The target is a transcription elongation factor GreA/GreB C-terminal domain-containing protein from Candidatus Buchananbacteria.

Target sequence: MFNKSNKINIGDKVLVVVNGEAQELEIVDSPVGDPKKSKISFLTPLAQAILGKGYPSRVTVKLPNGNNLECQLIKPILT

Starting antibody Fv, with each chain numbered sequentially: VH: EVQLVQSGPELKKPGASVKVSCKASGYTFTDDPINWVRQAPGQGLEWMGWINTDTGKPTYADDFKGRFVFSLDTSVSTAYLQISSLKAEDTAVYYCERDNPYSNWGQGTLVTVSS VL: DIQVTQSPSSLSASVGDRVTITCITSTDTIWHINWYQQKPGKVPKLLISGTSVLQPGVPSRFSGSGSGTDFTLTISSLQPEDVATYYCLQKDQRIDTFGQGTKVEIK

Computed backbone of the complex, before any changes:
Amino acid sequence: MFNKSNKINIGDKVLVVVNGEAQELEIVDSPVGDPKKSKISFLTPLAQAILGKGYPSRVTVKLPNGNNLECQLIKPILT
Amino acid sequence: EVQLVQSGPELKKPGASVKVSCKASGYTFTDDPINWVRQAPGQGLEWMGWINTDTGKPTYADDFKGRFVFSLDTSVSTAYLQISSLKAEDTAVYYCERDNPYSNWGQGTLVTVSS
Amino acid sequence: DIQVTQSPSSLSASVGDRVTITCITSTDTIWHINWYQQKPGKVPKLLISGTSVLQPGVPSRFSGSGSGTDFTLTISSLQPEDVATYYCLQKDQRIDTFGQGTKVEIK
Repeated sequence: MFNKSNKINIGDKVLVVVNGEAQELEIVDSPVGDPKKSKISFLTPLAQAILGKGYPSRVTVKLPNGNNLECQLIKPILT
Repeated sequence: EVQLVQSGPELKKPGASVKVSCKASGYTFTDDPINWVRQAPGQGLEWMGWINTDTGKPTYADDFKGRFVFSLDTSVSTAYLQISSLKAEDTAVYYCERDNPYSNWGQGTLVTVSS
Repeated sequence: DIQVTQSPSSLSASVGDRVTITCITSTDTIWHINWYQQKPGKVPKLLISGTSVLQPGVPSRFSGSGSGTDFTLTISSLQPEDVATYYCLQKDQRIDTFGQGTKVEIK
């Protein structure tokens, strides 16, 4: 019925809304992302905020400079 | 060994067009984007945009929307930069680059535009 | 429209000095900064990707750090072969942006 965890893990492709824009992102197990391939490093504030979360959910990502990113975690994406 | 080999220098008059080629070898061309970077004489690097080598879709930085056109011929693993209506201010070295994290660079192509 | 400002524009230092170059972005990014080295008459070379990850073959005296809008490249002990212009690049999903560069010379 559900995946056992129903939670976002490293390696997942996800549909999120960031700053009002829908984005497909893959969370990768690398310290370096690949933005043009929509691969975000697991070390980024956005990835850290959504790892382990269920879906759908709403997350406010606090950036180190004090700004916030509003993120809606919609669903995992089948490949 | 990965190589990006660009076409040779060009001397053009204002109003002409130029097409710079960038032939890739040593990797699967359609796996990685190609960036285009400009450097005017004695100046810094300017990122012009990129082309998705899988779909052929170009994306341009704001200053390069218009006279600059990126294209591909995947049958020969080659990216192209075409500049129309050349102006003296287009005089620069133009680089192609295989995108992050690999960052293989072409040798650069000098385009000179003078009356 | 993203702006990336490097400082200083140029510097002159002695062999063995610690050199710090800063890169300030006008907006936050969820992505990262790369650092490039361009020696006179040569093509640019990627030194650091992902803000802090050294490329293979880059000497360990180079390091990168930062977060948000403030990033630095550090050369812990400047060597003669480090004479170059250094550029930061703000990576993003659609548009990347170079800083204006920092020229490093030996006194």

All structures and binding effects here are computed, and only experiments could confirm them.

In the starting design, heavy-chain Asp32 forms a salt bridge with target Lys37, while light-chain Asp28 touches target Leu63 and hydrogen-bonds to Asn65 and Asn67. Would heavy-chain Asp32 to Ser, together with light-chain Asp28 to Gly, be a gain or a loss for binding?

A large predicted loss. The antibody can no longer be placed reliably on the target. Both replacements remove polar contacts, and their effects cannot be separated. The starting design remains the template, the best design so far, on which each trial builds.

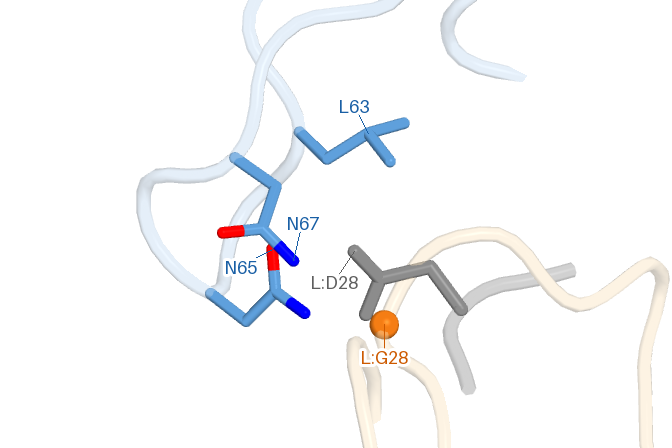
Light-chain Asp28 to Gly, overlaid on the earlier pose near target Leu63, Asn65 and Asn67, with the old side chain gray, the new one orange and target residues blue. Dashes in these pictures mark polar contacts in a single prediction; a bond that most other predictions lack is treated as absent in the text.

Light-chain Asp92, in CDR-L3, makes a backbone hydrogen bond with target Lys36. Is binding lost with Asp92 to Asn?

Yes, predicted binding declines sharply, and the binding mode becomes uncertain. Asparagine could make the same backbone bond, so that contact does not explain the result. Losing negative charge near the lysine may matter in this template.

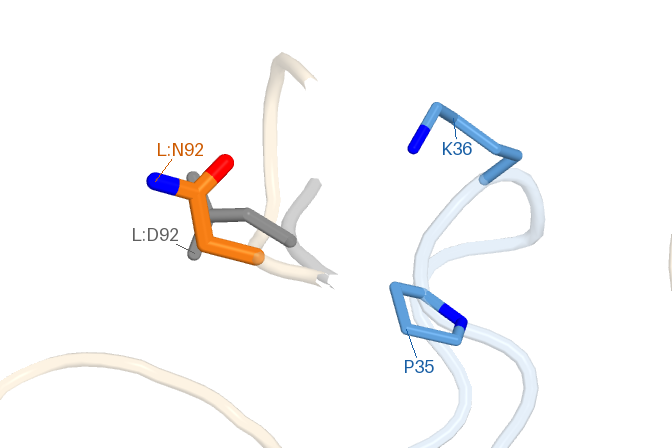
Light-chain Asp92 to Asn, overlaid on the earlier pose beside target Pro35 and Lys36.

Light-chain Ser49, a framework residue, rests against target Val32. How would Ser49 to Trp change the interaction?

It is predicted to weaken it greatly, leaving no dependable arrangement of the complex. The large indole ring probably lacks room so close to the target's loop.

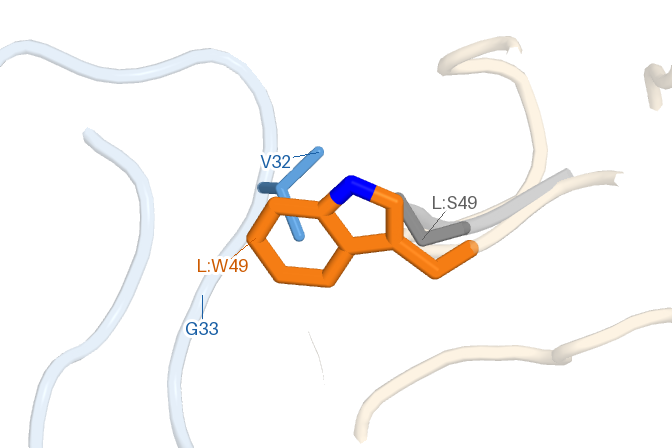
Light-chain Ser49 to Trp, overlaid on the earlier pose by target Val32 and Gly33.

Light-chain Trp31, in CDR-L1, lies against target Leu25, Pro35, Ser38, Lys39 and Ile40. Would Trp31 to Ile be a gain or a loss?

A large loss in the prediction, with no clear docking position. Isoleucine is also hydrophobic, but likely too small to cover the surface that the broad, flat ring spans.

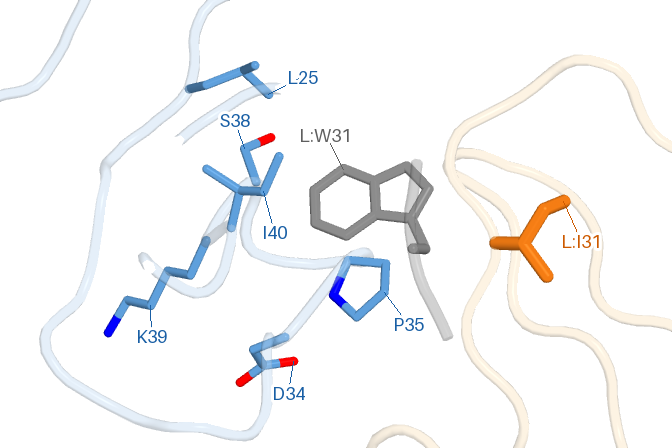
Light-chain Trp31 to Ile, overlaid on the earlier pose among target Leu25, Pro35, Ser38 and Ile40.

Light-chain Gln55, in CDR-L2, has no consistent contact with the target. Is binding lost with Gln55 to Leu?

Yes, computed binding falls steeply, and the antibody's placement is in doubt. Direct contacts offer no explanation.

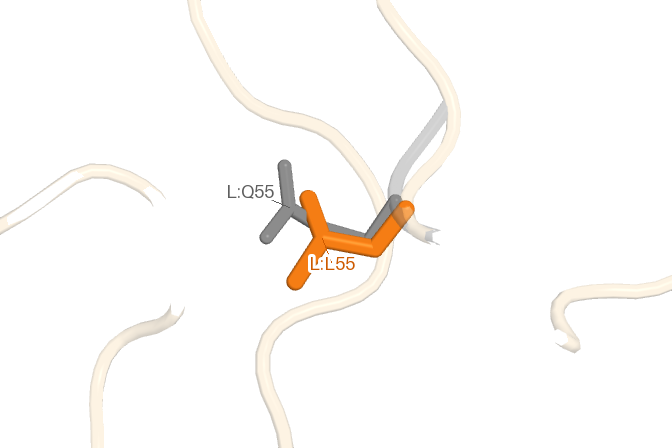
Light-chain Gln55 to Leu, overlaid on the earlier pose, with no target residue near enough to draw.

Heavy-chain Trp50, in CDR-H2, presses against target Lys36. How would Trp50 to Ile change the interaction?

It is expected to weaken it considerably. Isoleucine still reaches Lys36, but light-chain Asp28 loses touch with target Leu63. An aromatic face can cradle a lysine's carbon chain and attract its charge, which isoleucine probably cannot match.

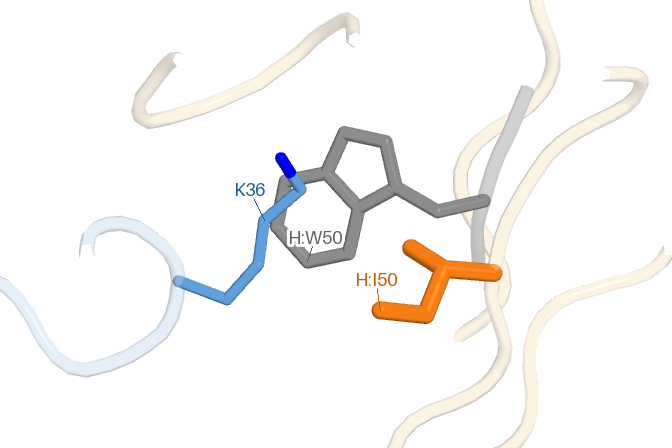
Heavy-chain Trp50 to Ile next to target Lys36.

Heavy-chain Asp31, in CDR-H1, forms a backbone hydrogen bond with target Lys37. Would Asp31 to Tyr be a gain or a loss?

A large predicted loss, with no reliable binding mode. A backbone bond need not depend on the side chain, so the cause is unclear, though the target's neighboring Lys36 and Lys37 may favor an acid here.

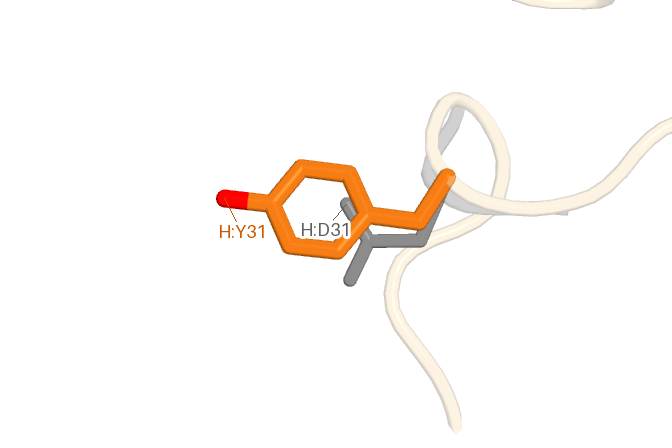
Heavy-chain Asp31 to Tyr, overlaid on the earlier pose, with no target residue within drawing range.

Light-chain Asp92 has its backbone hydrogen bond with target Lys36, and light-chain Asp96 forms a salt bridge with the same lysine. Is binding lost with Asp92 to Ile plus Asp96 to Gln?

Yes, modelled binding drops heavily, and the complex is poorly defined. Stripping negative charge from around Lys36 is a plausible cause, but this trial cannot divide the effect between the replacements.

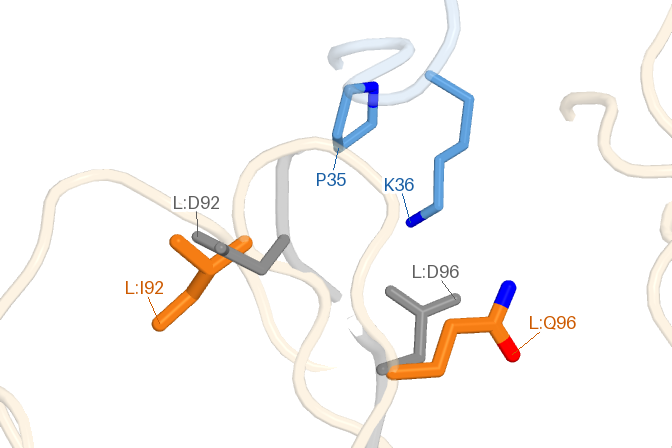
Light-chain Asp92 to Ile and Asp96 to Gln, overlaid on the earlier pose by target Pro35 and Lys36.

Heavy-chain Asp99, in CDR-H3, sits near the similarly charged target Asp34. How would Asp99 to Asn change the interaction?

It would weaken it greatly, by the prediction, and no trustworthy placement emerges. Relieving repulsion might be expected to help, so that contact does not account for the result. The acid may support its own loop or help attract target Lys36.

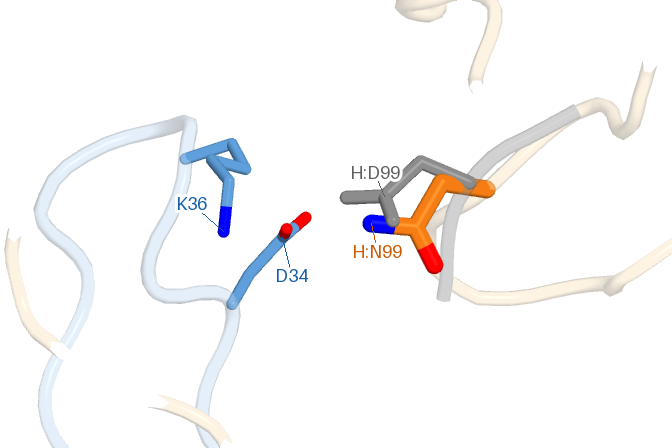
Heavy-chain Asp99 to Asn, overlaid on the earlier pose near target Asp34 and Lys36.

Light-chain Gln93, in CDR-L3, hydrogen-bonds to target Ser38. Would Gln93 to Tyr be a gain or a loss?

A predicted loss. Tyrosine gives up Ser38, instead hydrogen-bonding to target Glu21 and leaning on Gln23. In this template the exchange apparently does not pay, so the starting design stays.

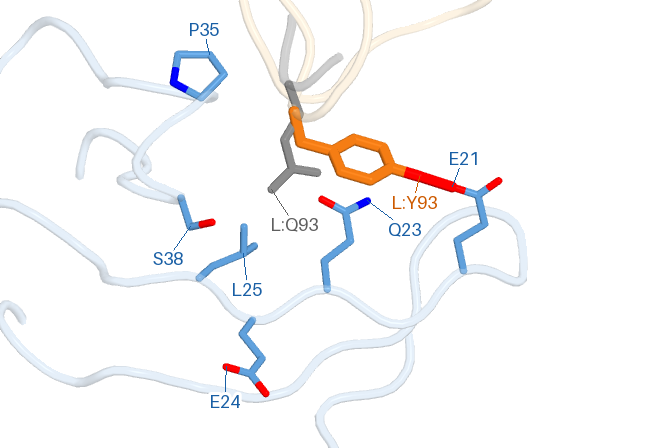
Light-chain Gln93 to Tyr among target Glu21, Gln23 and Ser38.

Light-chain Ser49 still rests against target Val32. Is binding lost with Ser49 to Gly?

No, predicted binding improves, and this variant becomes the template. Glycine only grazes Val32, but heavy-chain Pro101 now meets that valine, and light-chain Asp28 reaches target Leu69. Heavy-chain Asp32 also comes near the like charge of target Asp34. Taken with the tryptophan result, this suggests that less bulk at position 49 lets the target's loop settle closer.

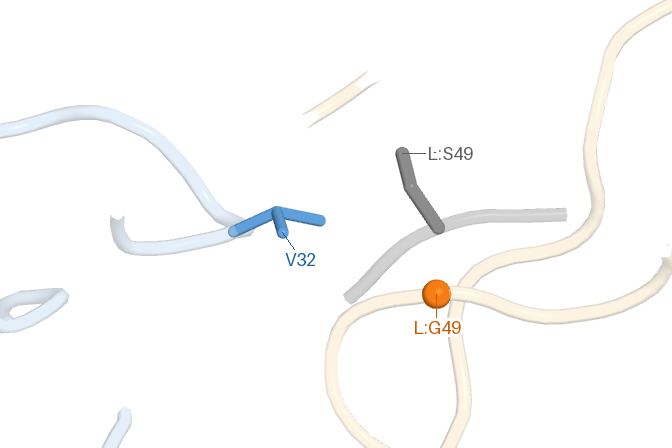
Light-chain Ser49 to Gly beside target Val32.

Heavy-chain Asp32 now lies near target Asp34 while keeping its salt bridge with Lys37. How would Asp32 to Tyr change the interaction?

It is predicted to weaken it severely. Tyrosine finds no lasting contact, and the antibody shifts, separating heavy-chain Pro101 from target Val32 and light-chain His32 from target Gly33. The salt bridge likely outweighs the nearby repulsion, although the added bulk may also hurt.

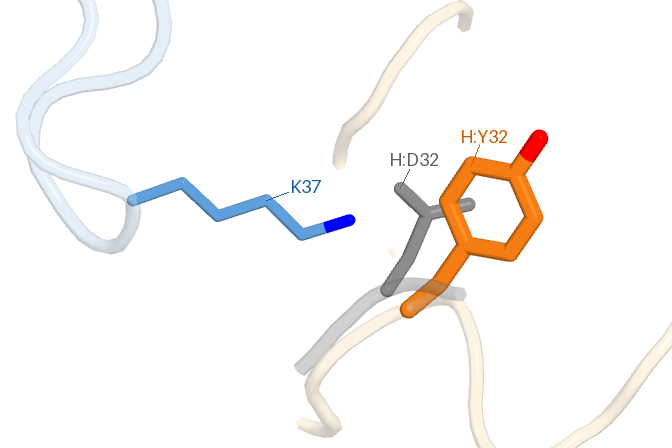
Heavy-chain Asp32 to Tyr near target Lys37.

In the template carrying light-chain Gly49, light-chain Asp92 retains its backbone hydrogen bond with target Lys36. Would Asp92 to Asn be a gain or a loss here?

Neither one, by the computation, so the template stays. Asparagine keeps the backbone bond. Light-chain Lys91 gains contact with target Pro35, while light-chain Asp28 and His32 lose their contacts with target Asn67 and Gly33, respectively. This replacement was very costly earlier, so Gly49 may make the interface less dependent on this charge.

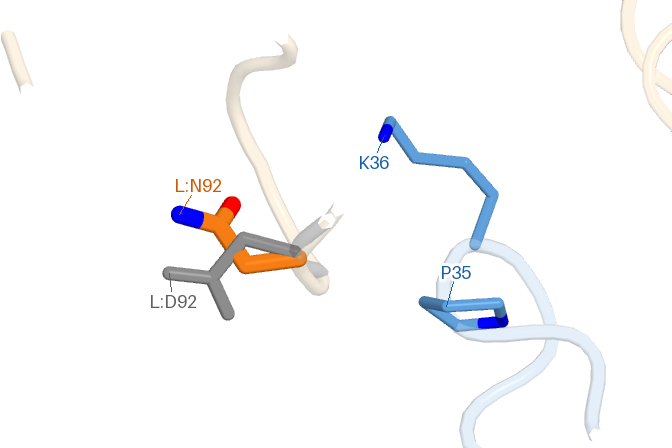
Light-chain Asp92 to Asn beside target Pro35 and Lys36.

In CDR-L1, light-chain Asp28 touches target Leu63 and Leu69 and hydrogen-bonds to Asn67, while light-chain Thr29 just brushes Leu69. Is binding lost with Asp28 to Phe plus Thr29 to Val?

No, modelled binding improves, and both replacements enter the template. Phenylalanine lies against both leucines, and valine makes no regular contact. Light-chain Ile30 moves from target Ile40 and Leu46 to Val18, light-chain Thr69 gains a hydrogen bond to target Asn67, and light-chain Ser67 leaves target Pro64. A nonpolar side chain probably suits the leucines better than an acid, but neither replacement can be credited alone.

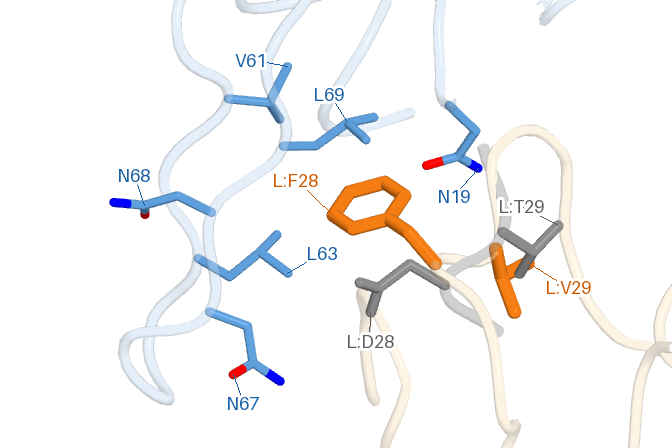
Light-chain Asp28 to Phe and Thr29 to Val near target Leu63, Asn67 and Leu69.

Light-chain Phe28 now sits against target Leu63 and Leu69. How would Phe28 to Ile change the interaction?

It is predicted to strengthen it, and Ile28 is carried forward. Isoleucine keeps both leucines and also touches target Asn67. Light-chain Asp70 gains a hydrogen bond to target Asn65, while light-chain Gln93 loses one to the backbone of target Glu24. The compact, branched side chain may fit this hydrophobic patch more snugly than a ring.

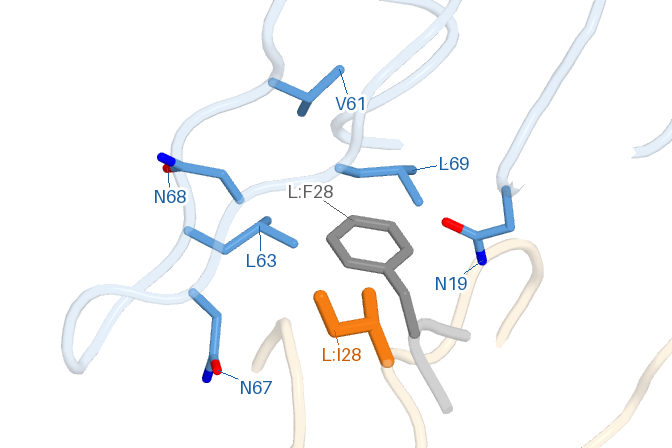
Light-chain Phe28 to Ile among target Leu63, Asn67 and Leu69.

Light-chain Gln93 still hydrogen-bonds to target Ser38. Would Gln93 to Tyr be a gain or a loss in this template?

Neither one: predicted binding is about the same, and glutamine stays. Tyrosine again trades Ser38 for a hydrogen bond to target Glu21, and now rests on Glu21 as well as Gln23. That added contact may offset the earlier penalty.

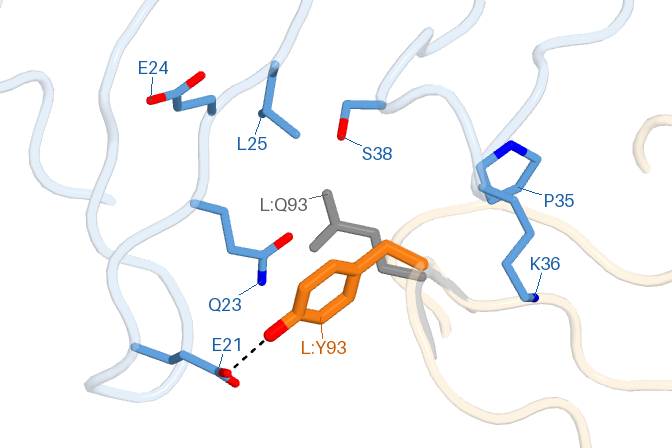
Light-chain Gln93 to Tyr near target Glu21, Gln23 and Ser38.

Heavy-chain Pro101, in CDR-H3, touches target Val32. Is binding lost with Pro101 to Ser?

No, it is preserved in the prediction, and the template is unchanged. Serine also touches Val32, suggesting that this contact does not need the proline ring.

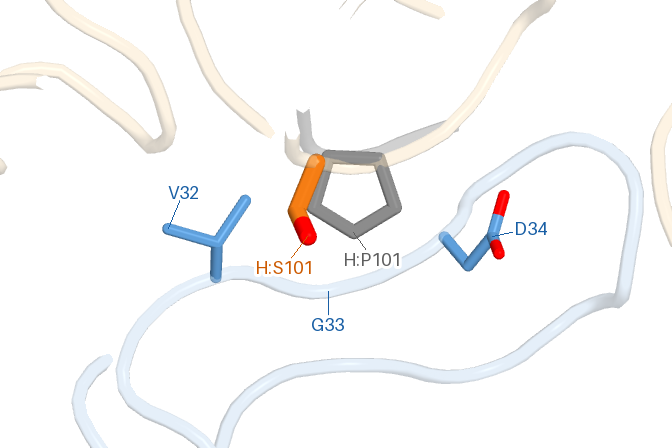
Heavy-chain Pro101 to Ser by target Val32, Gly33 and Asp34.

Light-chain Ile30, in CDR-L1, nestles against target Val18 and Leu69. How would Ile30 to Glu change the interaction?

It is expected to weaken it drastically, with no convincing placement left. Burying a charge among these nonpolar side chains would likely cost water contacts without supplying a partner.

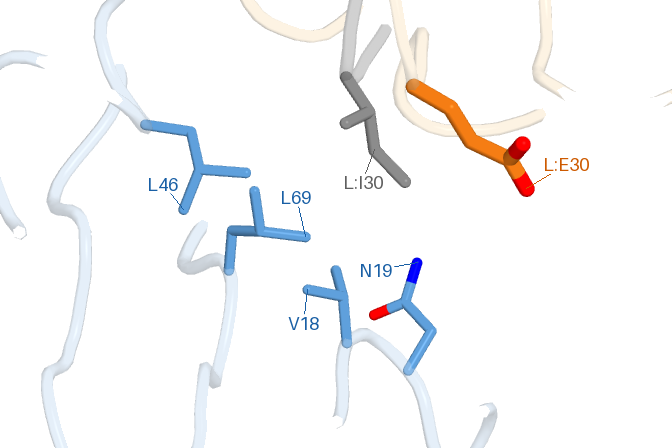
Light-chain Ile30 to Glu, overlaid on the earlier pose near target Val18, Leu46 and Leu69.

The best design overall carries light-chain Asp28 to Ile, Thr29 to Val and Ser49 to Gly. It is predicted to bind far better than the starting design, with a confidently modelled interface.

Final sequence: VH: EVQLVQSGPELKKPGASVKVSCKASGYTFTDDPINWVRQAPGQGLEWMGWINTDTGKPTYADDFKGRFVFSLDTSVSTAYLQISSLKAEDTAVYYCERDNPYSNWGQGTLVTVSS VL: DIQVTQSPSSLSASVGDRVTITCITSTIVIWHINWYQQKPGKVPKLLIGGTSVLQPGVPSRFSGSGSGTDFTLTISSLQPEDVATYYCLQKDQRIDTFGQGTKVEIK

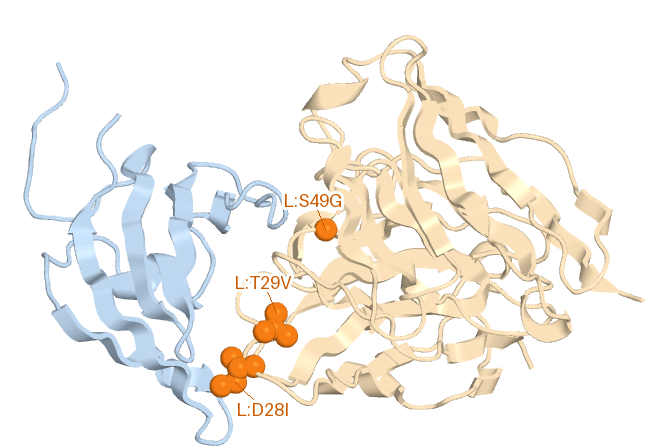
The final complex, with the target pale blue, the antibody pale orange and side chains that differ from the start shown as orange spheres.

What does this target want from a binder?

The predictions favor nonpolar side chains against target Val18, Leu63 and Leu69, supplied by isoleucines at light-chain positions 28 and 30. They favor the broad ring of light-chain Trp31 across target Leu25, Pro35 and Ile40, and glycine at light-chain position 49, leaving room for target Val32.

Around the target's lysines, they favor acids and an aromatic face. Heavy-chain Asp32 pairs with Lys37, while heavy-chain Trp50 and light-chain Asp96 meet Lys36, though Asp96 was never replaced alone. Heavy-chain Asp31 and Asp99 and light-chain Gln55 also appear worth keeping, for less clear reasons. Heavy-chain position 101 accepts serine, and light-chain Asn92 and Tyr93 are tolerated only in the improved templates.

The predictions disfavor bulk at light-chain position 49, charge at light-chain position 30, isoleucine in place of light-chain Trp31 or heavy-chain Trp50, and removing a heavy-chain acid merely because it lies near target Asp34.